The starting design was a 63-residue helical minibinder, modelled against a transferase from Micrococcales (the target sequence may be just one domain).

Target: MATRRSRVEFEDDHGTTVRYDRHPNGGGLVSPGARVHDDASIATTAYVESGARVGPRTRVGSGSWIDHDVTVGSDVTIGTTVHLRPGTRVGHRARVGSRARLGEHVVVEPGASVAPDEIVPDRTVVGRHSVRTAA

Starting design: SKEDEEDRLQGIIKNFHKSLNKLLDKFALNPKTEESDVEFLAELIKIIIQFIKKMKKFLEKQQ

Co-folded model of the target and the binder:
Amino acid sequence: MATRRSRVEFEDDHGTTVRYDRHPNGGGLVSPGARVHDDASIATTAYVESGARVGPRTRVGSGSWIDHDVTVGSDVTIGTTVHLRPGTRVGHRARVGSRARLGEHVVVEPGASVAPDEIVPDRTVVGRHSVRTAA
Amino acid sequence: SKEDEEDRLQGIIKNFHKSLNKLLDKFALNPKTEESDVEFLAELIKIIIQFIKKMKKFLEKQQ
């Protein structure tokens, strides 16, 4: 017995039909091509795009956008209005502060933190105590 | 149908959300100058106007 519609489908600005399913934990919009663990929490206004993966017990805040091919590990906290750009990897237990902007192919190491409002350039590695350019 | 209206609303919201994020990303890496601030505001205003136009059209169809 379903009390809420789980599938959302609409045309984007280019006339392409895009599809999302409502995630059971939090109601956020998740592409059928994404893999989001059932006990990850995806806020209602957040989006998870195709190719992305989100591990168990991770929380994704309102308005955040987990872009294509982003990998988010377990026990991660992602704040509100965060954009993780394509190919970025966020290690287990990392914390990404609200409104942070992460570039493409960024690596946030396990347990590392990205401060609120922080801007992380493409191909940067964020460690627990240092930041360096990824190869 | 009612489901089609919900989907249309979600499309308007998603497009707005996407446009805002792309603008924020563009500006995040640019140097802060008076010129870049004016450009940011101009683009932001365009995005807001488009969103308002789409929302007005959506709300009119519901009556």

The binder's first helix made most of the interface. Near its beginning, Asp7, Gln10 and Lys14 lay against the target's strands. In the middle, His17, Lys18 and Asn21 gathered around target Trp65. Farther along, Leu24 and Asp25 met target Arg101, and Ala28 rested on target Ile119.

All structures and effects on binding described here were computed, not measured. Each mutant was built on, and compared with, the baseline, meaning the best design up to that point.

## Mutant 1: positions 24, 28 and 54

The combination p.Leu24Pro + p.Ala28Leu + p.Lys54Arg was predicted to bind far more weakly. Leu24 and Ala28 had touched target Arg101 and Ile119, while Lys54, on the second helix, had paired with target Asp13. The mutant could not be placed reliably. Proline lacks the backbone hydrogen that a helix needs, making it a plausible culprit.

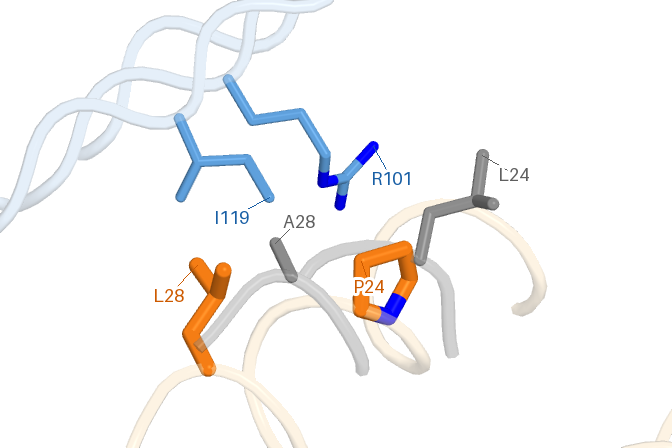
Binder p.Leu24Pro + p.Ala28Leu near target Arg101 and Ile119, with old side chains in gray, new ones in orange and target residues in blue. Only one of the repeated predictions is pictured each time, with dashes for its possible hydrogen bonds; the description keeps to bonds found in a majority of the models.

## Mutant 2: positions 7 and 15

Predicted binding was also much weaker with p.Asp7Met + p.Asn15His. Asp7 had formed a salt bridge with target Arg5 and a hydrogen bond to the backbone of target Glu9, and Asn15 had bonded to target Asp13. Methionine cannot reproduce aspartate's polar interactions, which may have mattered, but no dependable arrangement emerged to show it.

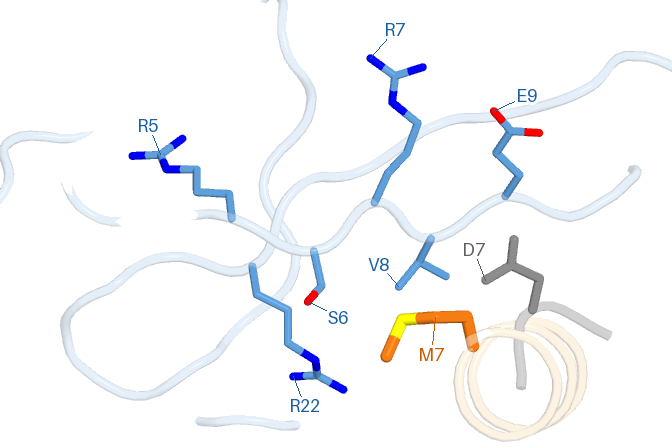
Binder p.Asp7Met beside the target stretch from Arg5 to Glu9.

## Mutant 3: positions 7, 13 and 25

With p.Asp7Gln + p.Ile13Leu + p.Asp25Glu, the design was expected to bind far more weakly, and its placement became uncertain. Ile13 had only grazed target Tyr47, whereas Asp7 had held target Arg5 and Glu9, and Asp25 had engaged target His83 and Arg101. Lengthening both aspartates may have pushed their polar groups past these partners.

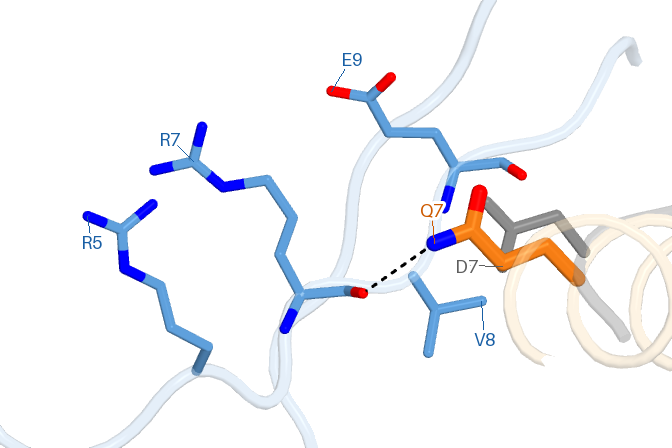
Binder p.Asp7Gln with target Arg5, Arg7, Val8 and Glu9.

## Mutant 4: positions 25 and 29

The pair p.Asp25Tyr + p.Leu29Tyr sharply weakened modelled binding. Asp25 had hydrogen-bonded to target His83 and offset the charge of target Arg101, while Leu29, in the loop after the first helix, had leaned on target Ile119. The new contacts could not be established, though lost charge and added bulk were both possible causes.

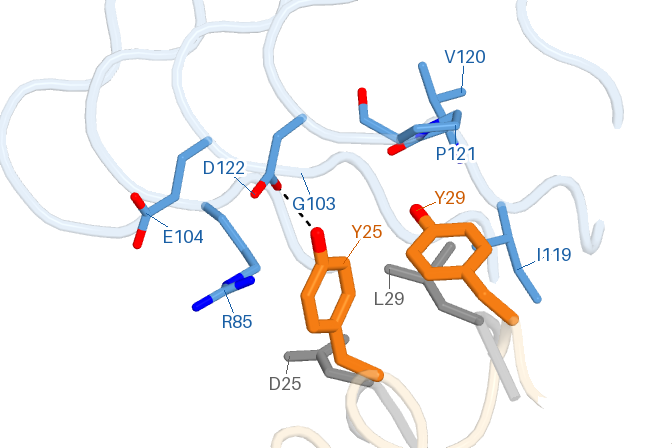
Binder p.Asp25Tyr + p.Leu29Tyr near target Arg85, Glu104 and Ile119.

## Mutant 5: positions 21 and 24

The mutant p.Asn21His + p.Leu24Met was predicted to bind more tightly. Asn21 had touched target Trp65 and hydrogen-bonded to target Arg101. Histidine kept both interactions, reached target Thr81 and His83, and bonded to the backbone of target Gly63. Met24 lay against target Arg101, as leucine had.

A ring able to both pack and hydrogen-bond seemed well suited to this partly aromatic, partly polar patch, although its contribution was not separated from methionine's. Both substitutions entered the baseline.

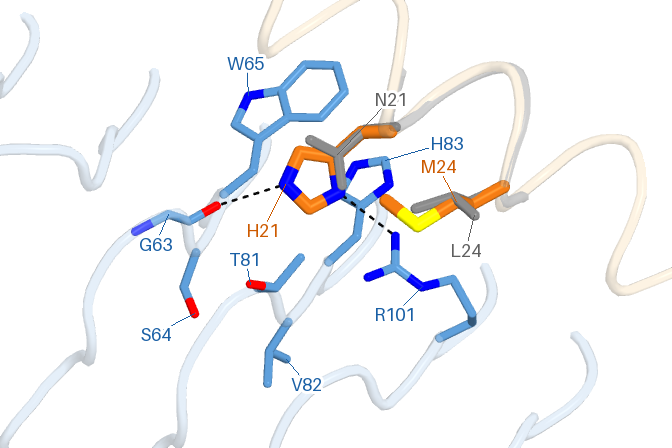
Binder p.Asn21His + p.Leu24Met among target Gly63, Trp65, Thr81, His83 and Arg101.

## Mutant 6: positions 3 and 7

Computed binding became far weaker with p.Glu3Ser + p.Asp7Glu. Ser3 lost the contact that Glu3 had made with target Arg5. Glu7 still touched target Val8, but gave up target Glu9 and the Arg5 salt bridge, and binder Gln10 came away from target Val8 and Phe10.

Salt bridges gained from binder Lys18 to target Glu49 and from binder Lys54 to target Asp13 did not compensate. The beginning of the helix had apparently loosened, even with the charge at position 7 preserved.

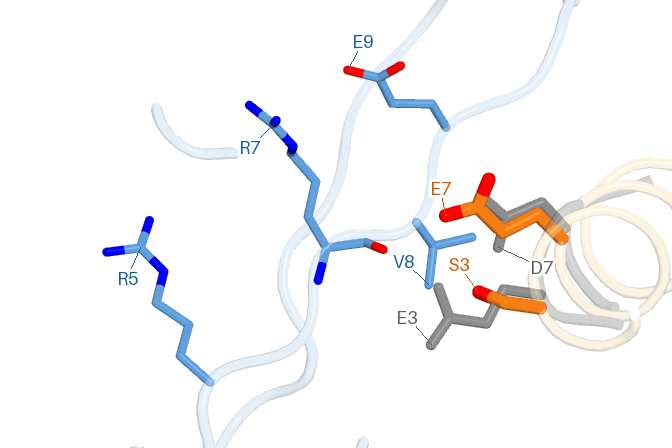
Binder p.Glu3Ser + p.Asp7Glu alongside target Arg5, Val8 and Glu9.

## Mutant 7: positions 10, 17 and 53

For p.Gln10Glu + p.His17Ile + p.Lys53Gln, the prediction was tighter binding. Glu10 preserved glutamine's packing against target Val8 and Phe10 and added a salt bridge to target Arg22. Ile17 sat against target Tyr47 and Gly63, giving up histidine's contact with Trp65 and its hydrogen bond to the Gly63 backbone. Position 53, on the second helix, had no consistent partner before or after.

Adding a complementary charge with little change in shape probably helped, and a nonpolar side chain against the tyrosine may have too. All three substitutions were carried forward.

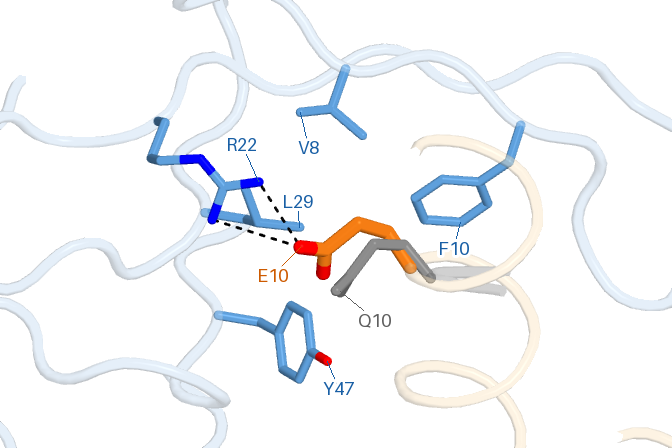
Binder p.Gln10Glu with target Val8, Phe10 and Arg22.

## Mutant 8: positions 7 and 57

The substitutions p.Asp7Asn + p.Lys57Glu left predicted binding about the same and were not kept. Asn7 retained the hydrogen bond to the backbone of target Glu9 but lost contact with target Val8. Position 57 stayed off the interface, and binder Met24 picked up target Arg99. In this baseline, a short polar shape at position 7 seemed to matter more than charge.

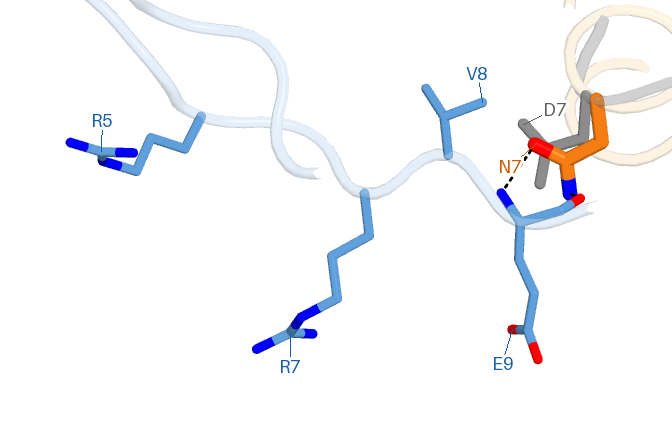
Binder p.Asp7Asn next to target Arg5, Val8 and Glu9.

## Mutant 9: positions 10 and 15

Carrying p.Glu10Ala + p.Asn15Gln, the binder was expected to bind more weakly. Ala10 still touched target Phe10 but no longer reached target Val8 or Arg22. Gln15 packed against and hydrogen-bonded to target Asp13, which Asn15 had only brushed in this baseline. The losses at position 10 apparently outweighed that gain.

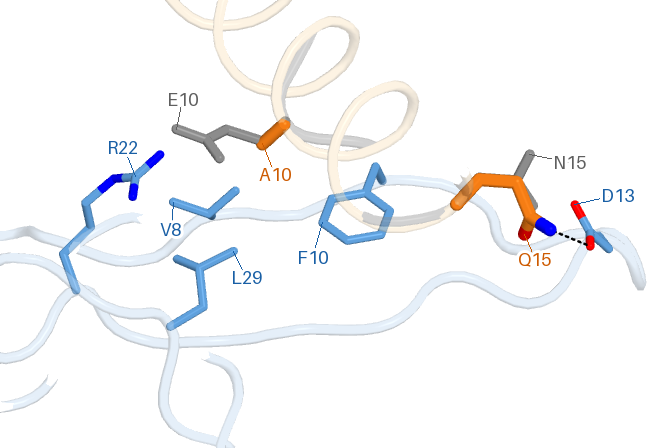
Binder p.Glu10Ala + p.Asn15Gln near target Val8, Phe10, Asp13 and Arg22.

## Mutant 10: positions 21 and 24

Introducing p.His21Ile + p.Met24Asp made modelled binding much weaker and left no trustworthy picture of the complex. Isoleucine could not supply His21's hydrogen bonds to target Gly63 and Arg101. Aspartate might look like a natural partner for that arginine, but Met24 had packed against it and target Thr81, a role that a short, charged side chain would probably fill poorly.

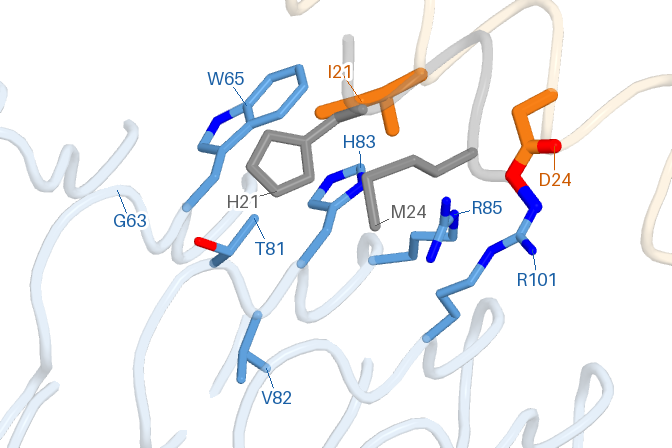
Binder p.His21Ile + p.Met24Asp with target Trp65, Thr81, His83 and Arg101.

## Mutant 11: positions 14 and 24

The design with p.Lys14Ser + p.Met24Trp was predicted to bind far more weakly. Lys14 had used its long chain to lie against target Phe10, Tyr20 and Tyr47, and its charged tip to engage target Tyr20 and Glu49. Serine was probably too short for either job, and tryptophan may have crowded target Thr81 and Arg101. The mutant's position was too uncertain to tell.

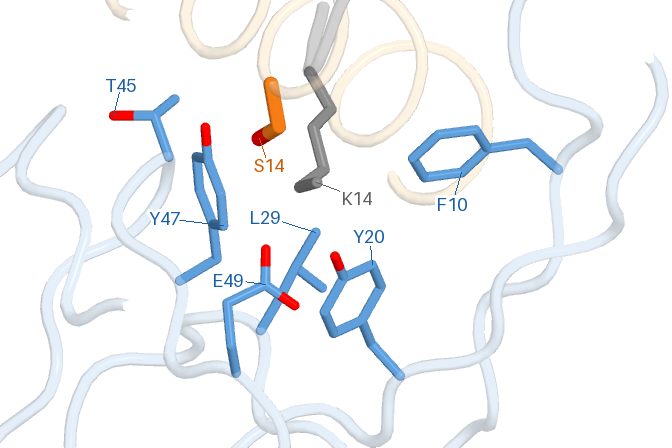
Binder p.Lys14Ser amid target Phe10, Tyr20, Tyr47 and Glu49.

## Mutant 12: positions 10, 21 and 28

Together, p.Glu10Trp + p.His21Ile + p.Ala28Asn gave far weaker computed binding, with no convincing fit. They removed the charge facing target Arg22, took away the ring beside target Trp65 and His83, and put a polar amide where alanine had met target Ile119. Any of these could have contributed.

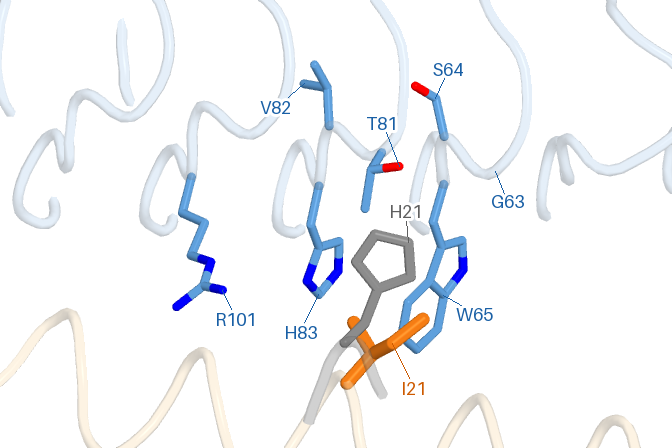
Binder p.His21Ile by target Gly63, Trp65, His83 and Arg101.

## Mutant 13: positions 24 and 25

After p.Met24Glu + p.Asp25Gln, expected binding was again much weaker, and the binder's location was unresolved. In effect, the negative charge moved one residue along the helix. Target Arg101 may have been better served by the earlier division of labor, with Met24 packing against it and Asp25 supplying the salt bridge.

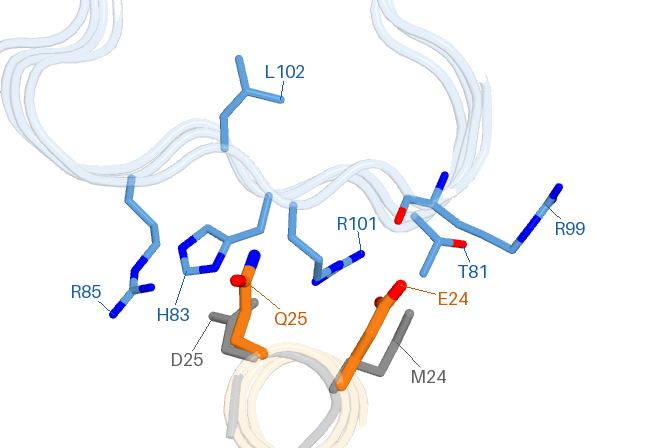
Binder p.Met24Glu + p.Asp25Gln laid onto the baseline's pose, near target Thr81, His83 and Arg101.

## Mutant 14: positions 15 and 24

The pairing p.Asn15Arg + p.Met24Ala was computed to bind far more weakly. Arg15 traded a glancing contact with target Asp13 for a hydrogen bond to the backbone of target Glu11. Ala24 still touched target Arg101 but fell short of target Thr81. Reduced packing may have contributed, although these modest contact changes did not fully explain so large a drop.

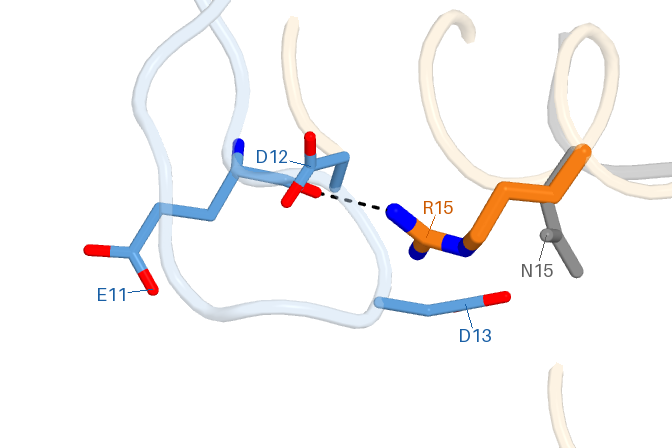
Binder p.Asn15Arg beside target Glu11, Asp12 and Asp13.

## Mutant 15: positions 10, 17 and 28

Predicted binding weakened greatly with p.Glu10Phe + p.Ile17Val + p.Ala28Glu. The mutant lacked the acid that had paired with target Arg22, offered less side chain to target Tyr47, and carried a charge where alanine had met nonpolar target Ile119. With no reliable complex and three simultaneous substitutions, the cause remained open.

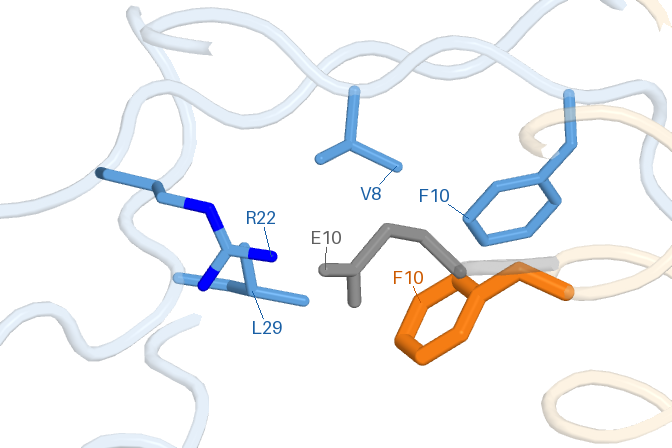
Binder p.Glu10Phe with target Val8, Phe10, Arg22 and Leu29.

## Mutant 16: positions 7, 22 and 28

The set p.Asp7Asn + p.Lys22His + p.Ala28Phe was modelled as binding far more weakly. Asn7 kept its bond to the backbone of target Glu9, and His22 reached target Trp65, where lysine had made no lasting contact. Despite its size, Phe28 only skimmed target Ile119, and binder Met24 lost target Thr81.

Since Asn7 had been tolerated in mutant 8, suspicion fell on the other two substitutions. Phenylalanine may have kept this end of the helix from settling closely.

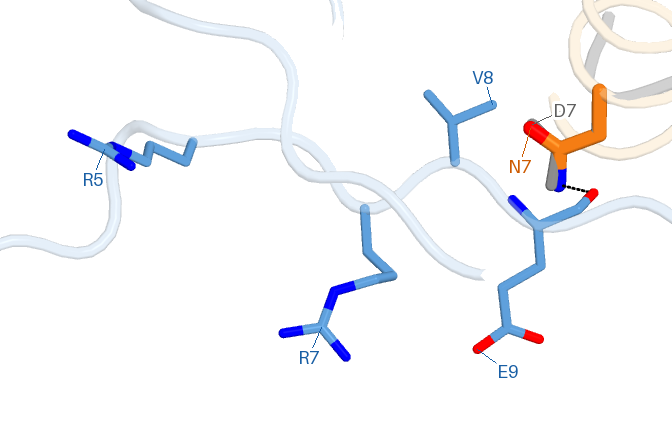
Binder p.Asp7Asn against target Arg5, Arg7, Val8 and Glu9.

## What the predictions favored

The best design was mutant 7, carrying p.Gln10Glu + p.His17Ile + p.Asn21His + p.Leu24Met + p.Lys53Gln. It was predicted to bind far more tightly than the starting design, through a confidently modelled interface.

Final design: SKEDEEDRLEGIIKNFIKSLHKLMDKFALNPKTEESDVEFLAELIKIIIQFIQKMKKFLEKQQ

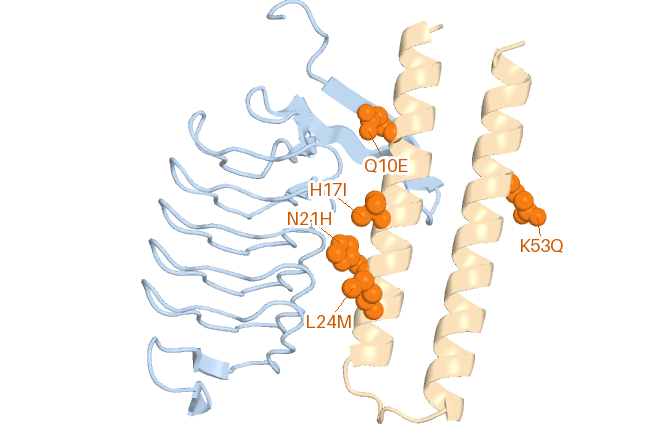
The whole final complex, with the target in pale blue, the binder in pale orange and side chains that differ from the start as orange spheres.

Every mutant combined substitutions, so preferences at single positions remained inferences. Early in the first helix, the predictions favored a short aspartate or asparagine at position 7 for the backbone of target Glu9, glutamate at 10 for target Arg22, and lysine at 14 for the target's aromatic cluster and Glu49.

In the middle, they favored isoleucine at 17 against target Tyr47 and histidine at 21, which combined packing and hydrogen bonding around target Gly63, Trp65, His83 and Arg101. Binder Lys18 also lay on that tryptophan but was never varied. At the far end, the preferred set was a flexible, nonpolar methionine at 24 against target Thr81 and Arg101, aspartate at 25 for target His83 and Arg101, and a small alanine at 28 against target Ile119.

The predictions argued against combinations that lengthened residue 7, removed the acid at 10, shortened Lys14, replaced His21 or Asp25, or enlarged Ala28, and against those that put proline, an acid, alanine or tryptophan at 24. Contacts gained elsewhere did not rescue predicted binding when these positions were disturbed.